Shaping a minibinder against a Lentilactobacillus oxidoreductase

The surface our binder covers is a largely hydrophobic beta strand, together with the helices and loops on either side, in an NAD(P)H-dependent oxidoreductase from Lentilactobacillus. The binder, 63 residues long, lays its third strand alongside the target's and brings a helix to each flank.

The target sequence: MKTILIFDHPYTLAASHNQPHFRSYSAAVAQKVIDHLHQKNINVDIIDLHQDKFDPVMHAEDLNNWRTKRSLNSQVDHYFNQLLQADQIIFVFPIWWELMPAMTKGFIDKVLSVNYSAMNDRASGNTK

The starting binder: DDEFEILDGFKIFKADPNGTIVIAQDEEGTVVVFFPLPPKKKKKKKKKELIQQFFLFLRRVLQ

The two are predicted to dock like this:
Amino acid sequence: MKTILIFDHPYTLAASHNQPHFRSYSAAVAQKVIDHLHQKNINVDIIDLHQDKFDPVMHAEDLNNWRTKRSLNSQVDHYFNQLLQADQIIFVFPIWWELMPAMTKGFIDKVLSVNYSAMNDRASGNTK
Amino acid sequence: DDEFEILDGFKIFKADPNGTIVIAQDEEGTVVVFFPLPPKKKKKKKKKELIQQFFLFLRRVLQ
């Protein structure tokens, strides 16, 4: 069984062990979830959006790629492939001003925009 | 069942109509979302469609 955990906090998941200035409660929560899954012998892969320097903004190039049914970018294609292999998906994030954080919102938007066929074309190289 | 122990201090905020997607929140404002994908049987839906429906649900209920 394979679980993907998407984590969103500016201090990253490492903040569960950081010194006081960089400690994150959301990171502590995520670590509790990870530890529980490990106790059940469940594999957990982490997508740490801040650690990955994920770009949440839909740029003009991203929109053009979506309209022409091309792959948005390799990072998002990789994320989507990880999700396709998962048996469980977990999100952990704080609420910022009653809403989800910008990186989580951007992750959702960009994953919804993925063209699976275009991912395969990019992976196979110069087939055109 | 074991998920209730890791959610001590969390309250279920939303669930989809089928009860397969769970959104829980604690007093500090941390949200945890759980989506177990159904085991592959003779299903008509593909995993990519299930992931898309899950993300559309999250976007709708968390904005």
């Amino acid at each position: 069984m394979k679980t993907i955990l998407i984590f969103d906090h500016p201090y990253t998941l490492a903040a569960s062990h950081n010194q006081p200035h960089f400690r994150s409660y959301s990171a502590a929560v995520a670590q509790k979830v990870i530890d529980h899954l490990h106790q059940k012998n469940i594999n957990v892969d982490i997508i740490d959006l801040h650690q990955d320097k994920f770009d949440p903004v839909m740029h003009a190039e991203d929109l053009n790629n979506w309209r022409t049914k091309r792959s948005l970018n390799s990072q998002v294609d990789h994320y989507f492939n990880q999700l396709l292999q998962a048996d469980q998906i977990i999100f952990v994030f704080p609420i910022w001003w009653e809403l989800m954080p910008a990186m989580t919102k951007g992750f959702i938007d960009k994953v919804l925009s993925v063209n699976y066929s275009a991912m395969n074309d990019r992976a196979s190289g110069n087939t055109k | 069942d074991d998920e209730f122990e890791i959610l001590d201090g969390f309250k279920i905020f939303k669930a989809d109509p089928n009860g397969t997607i769970v959104i829980a929140q604690d007093e500090e404002g941390t949200v945890v979302v759980f989506f177990p994908l159904p085991p592959k049987k003779k299903k008509k839906k593909k995993k990519k469609e299930l992931i898309q429906q899950f993300f559309l649900f999250l976007r709708r209920v968390l904005q």

Every structure and every effect on binding here is computed, with nothing measured at the bench. Each round adds mutations to the parent, the best binder so far, and they carry forward only if the variant outperforms it.

What happens if we begin with E28T and F34D? The variant underperforms the parent in silico. Binder loop position 28 rests against target Y25 either way. Position 34, in the pairing strand, trades packing on target I90 for a hydrogen bond to Q88, and binder D26 stops packing against target Y25. Losing hydrophobic cover is a plausible cost, though the two mutations are not separated.

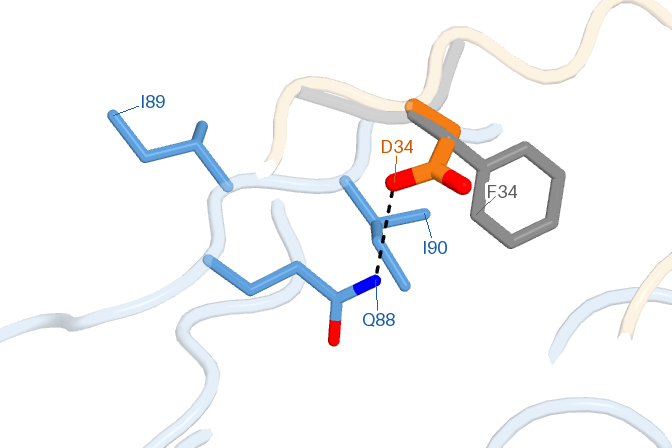
F34D beside target Q88, I89 and I90, with the old side chain gray, the new one orange and target residues blue. In every panel, a dashed line is a polar contact in that particular model; the text follows the consensus of the predictions, so the two can differ.

How about E3V with K45E? Computationally, it is a draw, and the parent stays. In the binder's first helix, E3 only grazes the target, whereas valine settles against target V33 and H36. Binder position 45 has no lasting contact with either charge. Added contact does not guarantee a better design.

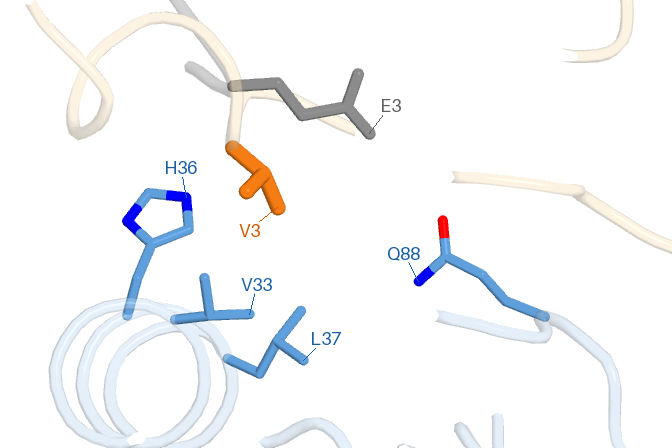
E3V near target V33, H36, L37 and Q88.

What do you expect from F35V and K47A? This pair underperforms by a wide margin in silico. In the parent, binder F35 pairs with and packs against target I89, while K47, in the second helix, hydrogen bonds to the backbone of target L84 and A86. The variant cannot be placed reliably, so we can only infer that shrinking these side chains removes an anchor.

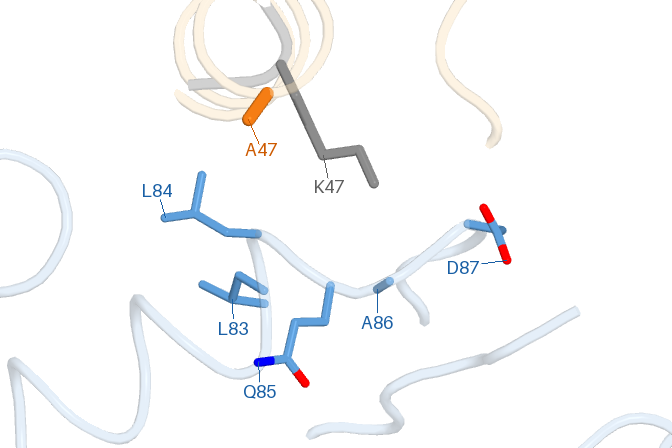
K47A, with the variant laid onto the parent's pose, beside target L84, A86 and D87.

And if E3V comes with V33I? The computed result is level with the parent, so neither is kept. Binder V3 meets target H36. In the binder's strand, I33 keeps the backbone pairing with target F91 and, being one carbon larger, also reaches F93. The extra bulk seems tolerated here, without evident gain.

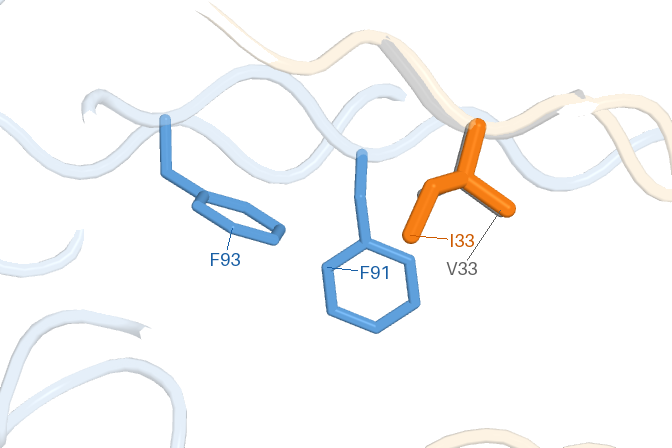
Binder V33I alongside target F91 and F93.

Where do E3Y, D26E and L56V take us? To a design that underperforms in silico. The tyrosine lies against target H36, L37 and Q88 and hydrogen bonds to Q88. But binder E26 lacks aspartate's hydrogen bond to target Y25, and the shorter V56 loses touch with target L112. Those losses may outweigh whatever the tyrosine offers.

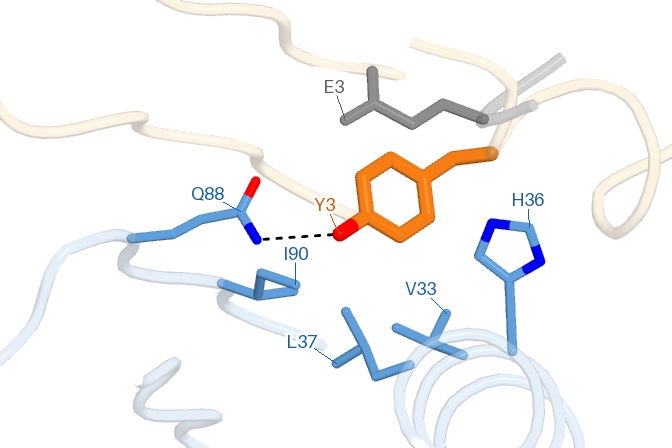
E3Y among target V33, H36, L37, Q88 and I90.

Suppose we make T30Y, V31L and F35L together: what then? The design underperforms severely in silico, and no dependable pose emerges. All three lie in the pairing strand. The parent's T30 fits against target Y25, S26 and V29, hydrogen bonding to S26; its V31 touches target F93 and I95, and its F35 covers target I89. Tyrosine may crowd a site suited to threonine, but any of the three could be responsible.

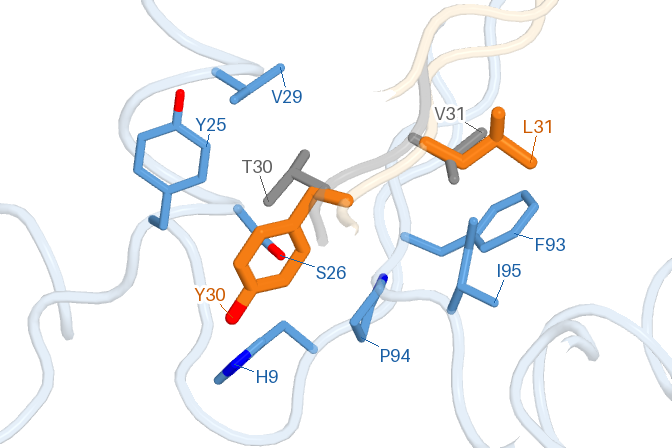
T30Y and V31L near target Y25, S26, V29, F93 and I95.

What of I12V, P36R and L58I? Together they outperform the parent in silico and are carried forward. Binder position 12 stays out of contact, and I58 touches target F91 and I108 as leucine does. Where P36 only brushes the target, arginine hydrogen bonds to target Q88. Removing proline may also let the strand adopt better geometry, though the credit belongs to the trio.

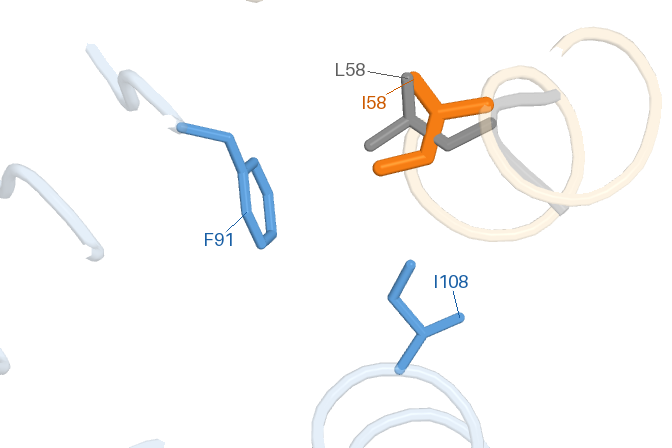
L58I next to target F91 and I108.

How does the new parent respond to F55Y and I58K? The variant underperforms it heavily in silico. Binder F55 leaves a hydrophobic bed of target F91, F107, I108, V111 and L112, and as tyrosine lies against target Y116. Binder K58 gives up target F91 and I108 for a hydrogen bond to S113, and the whole binder shifts. This greasy patch probably resists burying a hydroxyl or a charge.

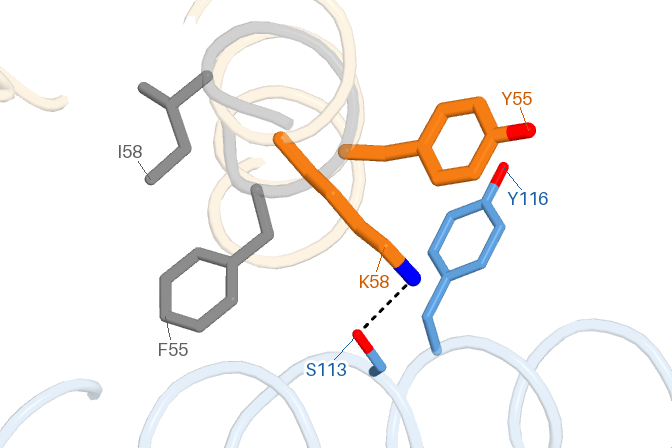
F55Y and I58K near target S113 and Y116, with the old binder laid onto the new pose.

Which way do D26S and L62E go? They underperform in silico. Serine still touches target Y25 but lacks the hydrogen bond, just as glutamate does at this position. Binder E62 keeps contact with target M100 and exchanges F93 for L99, leaving a carboxylate among nonpolar side chains. Either change could account for the decline.

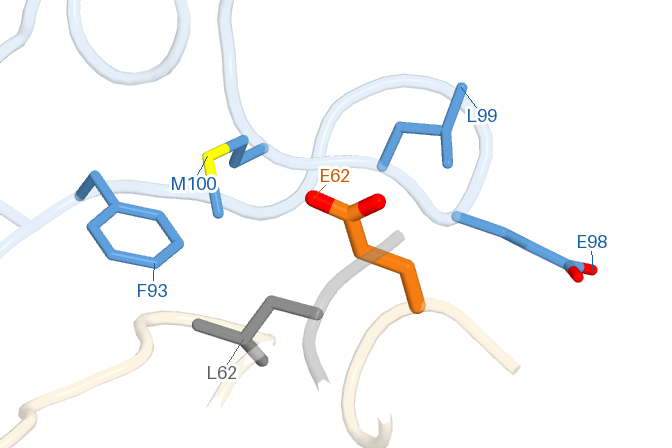
L62E with target F93, E98, L99 and M100.

What would you predict for F10I and V33T? In silico the pair underperforms drastically. The parent's F10 leans on target V29, and its V33 pairs with and packs against target F91. Threonine has nearly valine's shape but would bring a hydroxyl to that aromatic surface. With no trustworthy pose, and the ring at binder position 10 also gone, that remains a guess.

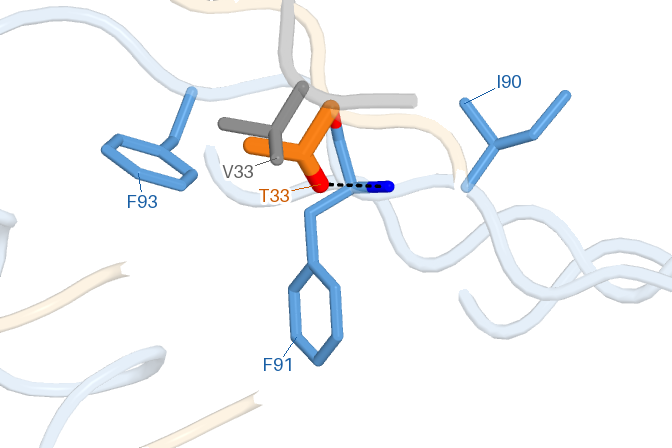
Binder V33T beside target I90, F91 and F93.

What does E3V do alongside L37Y? This combination outperforms in silico and becomes the parent. Binder V3 gains contact with target V33. Binder Y37 preserves leucine's backbone pairing with target D87 and packing on I89, while adding contact with A86 and a hydrogen bond to the L83 backbone. Since E3V appears in two neutral rounds, tyrosine is the likelier contributor, although it is never tested alone.

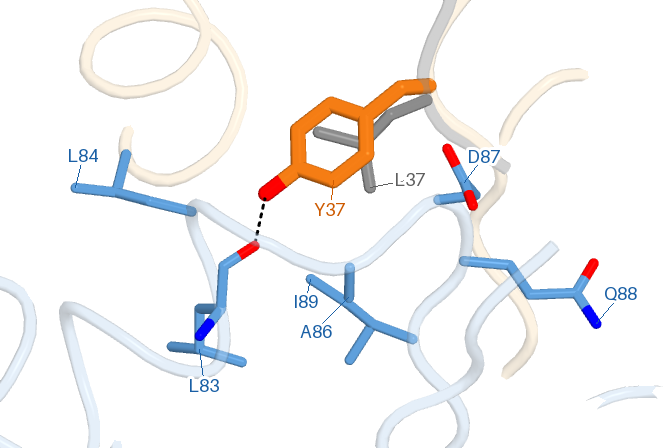
Binder L37Y among target L83, A86, D87 and I89.

Do K48A and L62F change anything? The variant performs about as well as the parent in silico and is set aside. Alanine touches target F80 and Y116, as lysine does. Phenylalanine keeps leucine's contacts with target F93 and M100 and adds I95. Elsewhere, binder R59 gains contact with target L112 as binder Q52 loses it.

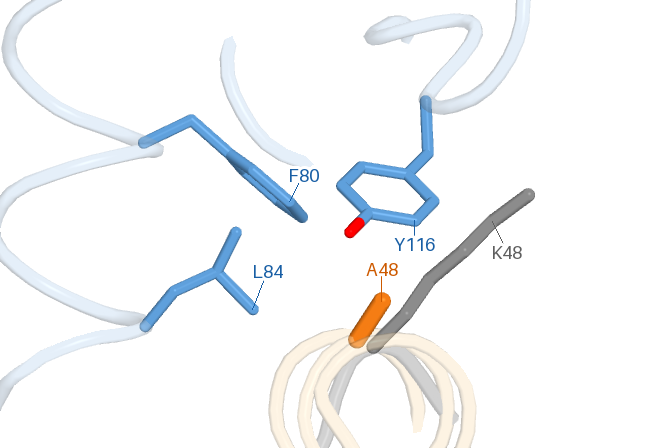
K48A near target F80, L84 and Y116.

And L62F paired with D1S? This version outperforms in silico, and both mutations stay. Binder F62 again spans target F93, I95 and M100, a sensible setting for an aromatic ring, while position 1 makes no persistent contact before or after. The contacts do not explain why this pairing fares better than the previous one.

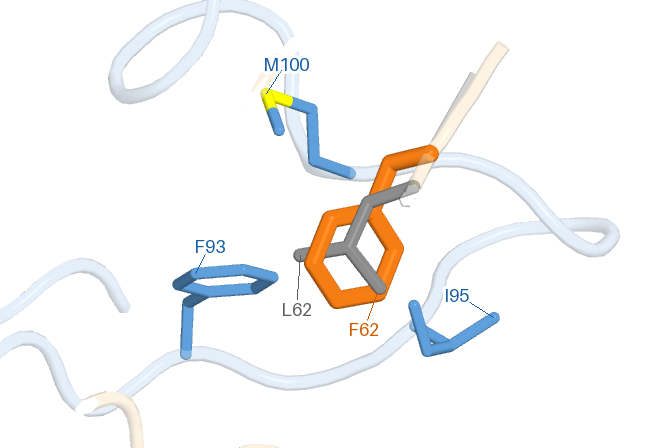
L62F against target F93, I95 and M100.

What follows from F35E and Y37F? The design underperforms sharply in silico. Both positions keep their backbone pairing, but E35 no longer packs against target I89, and F37 has no hydroxyl to offer the backbone of target L83. Binder F55 also loses touch with that leucine. Strand pairing alone appears insufficient without suitable side chains.

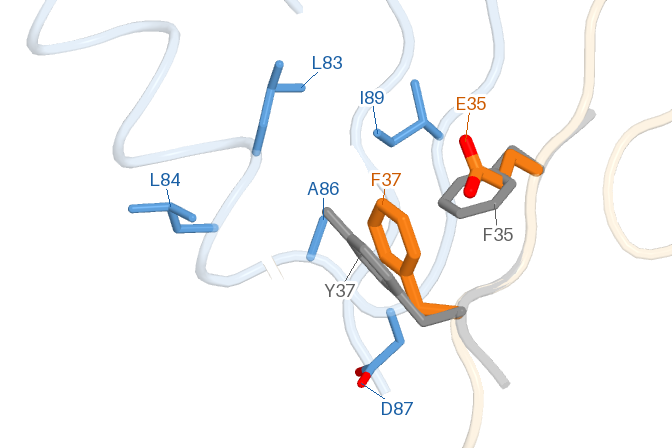
Y37F and F35E beside target L83, A86, D87 and I89.

How do D2L, V32M and I58Y fare? They greatly underperform the parent in silico. Leucine forfeits the salt bridge to target K40 and meets target L37 and I42. Methionine presses on target V33 and I90, where valine makes only glancing contact, and tyrosine leaves target F91 and I108 for M100. The binder changes position, perhaps because the larger residues do not fit the original arrangement.

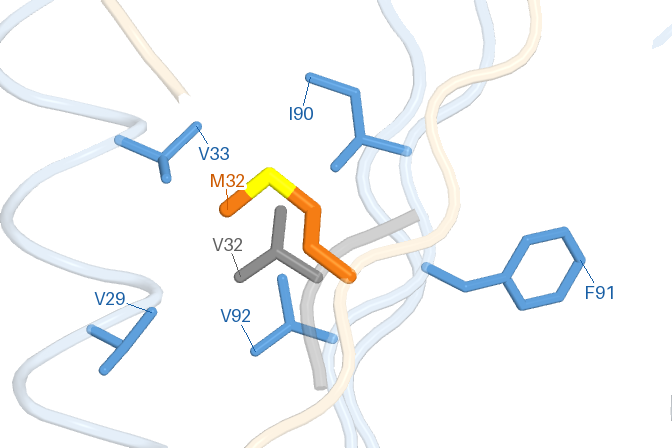
V32M among target V29, V33, I90, F91 and V92.

What if two lysines change, through K44L and K47N? The result underperforms in silico. Binder position 44 goes from no stable contact to skimming target L84 and Y116. Asparagine at 47 loses the hydrogen bonds to the backbone of target L84 and A86, probably because it lacks lysine's reach.

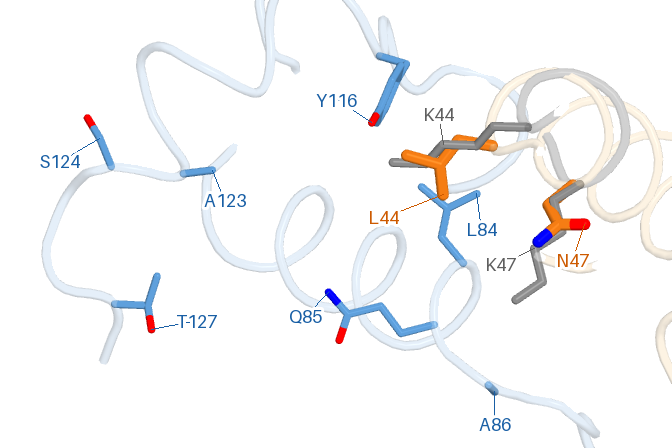
K47N and K44L near target L84, A86 and Y116.

And K44F with K47L, at the same positions? This variant underperforms in silico by a large margin. Phenylalanine finds target L84 and M119, and leucine finds target F80, but the lysine's hydrogen bonds from position 47 are gone. The pose moves, and binder Y37 loses its bond to target L83. New hydrophobic contacts seem a poor substitute for those polar anchors.

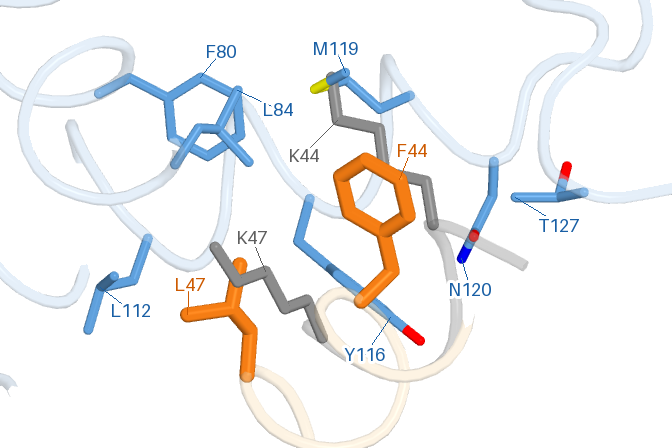
K44F and K47L near target F80, L84 and M119, with the old binder laid onto the new pose.

What comes of combining V33I and K48A? The pair outperforms the parent in silico and is kept. Binder position 33 touches target F91 and F93 before and after, and position 48 likewise retains target F80 and Y116. A snugger fit is possible, but the contacts do not explain the gain, and each mutation also appears in a neutral round with another partner and parent.

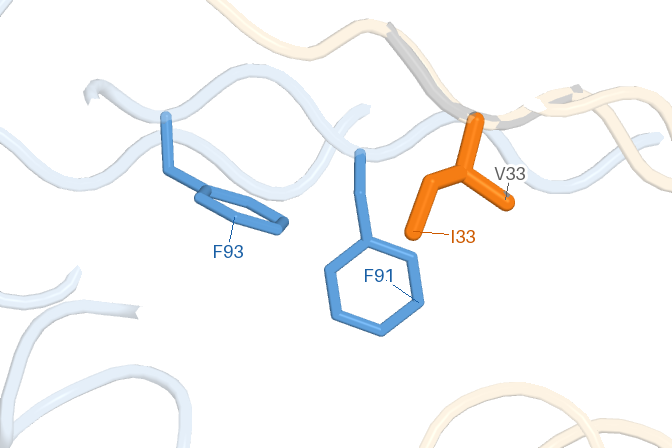
Binder V33I next to target F91 and F93.

That variant is the best overall. Carrying D1S, E3V, I12V, V33I, P36R, L37Y, K48A, L58I and L62F, it far outperforms the starting design in silico, and its interface is predicted with confidence.

Its sequence: SDVFEILDGFKVFKADPNGTIVIAQDEEGTVVIFFRYPPKKKKKKKKAELIQQFFLFIRRVFQ

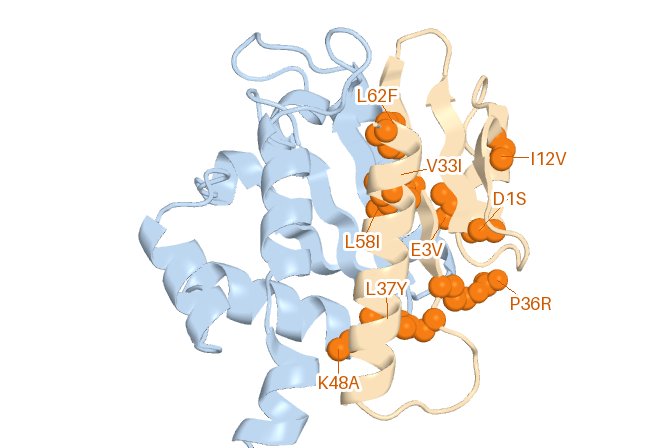
The whole final complex, with the target pale blue, the binder pale orange and side chains that differ from the start as orange spheres.

So what does this target want from a binder? The predictions favor backbone pairing from binder positions 29, 31, 33, 35 and 37 to target I95, F93, F91, I89 and D87. Along that stretch they favor a small threonine at 30, valines at 31 and 32, isoleucine or valine at 33, phenylalanines at 34 and 35, arginine at 36, and a tyrosine at 37 that can bond to the target backbone. In the binder's second helix, they favor nonpolar side chains: F55 and I58 against the patch around target F91 and I108, and phenylalanine or leucine at 62 near target F93 and M100.

Around that core, the favored designs keep specific polar links: binder K47 to the backbone of target L84 and A86, binder D26 to target Y25, and binder D2 to target K40. The predictions disfavor variants with polar or charged residues at binder positions 33, 34, 35, 55, 58 or 62, much more bulk at 30, 32 or 58, or a replacement for K47. Because the mutations always come in groups, each of these preferences is an inference about what suits the surface.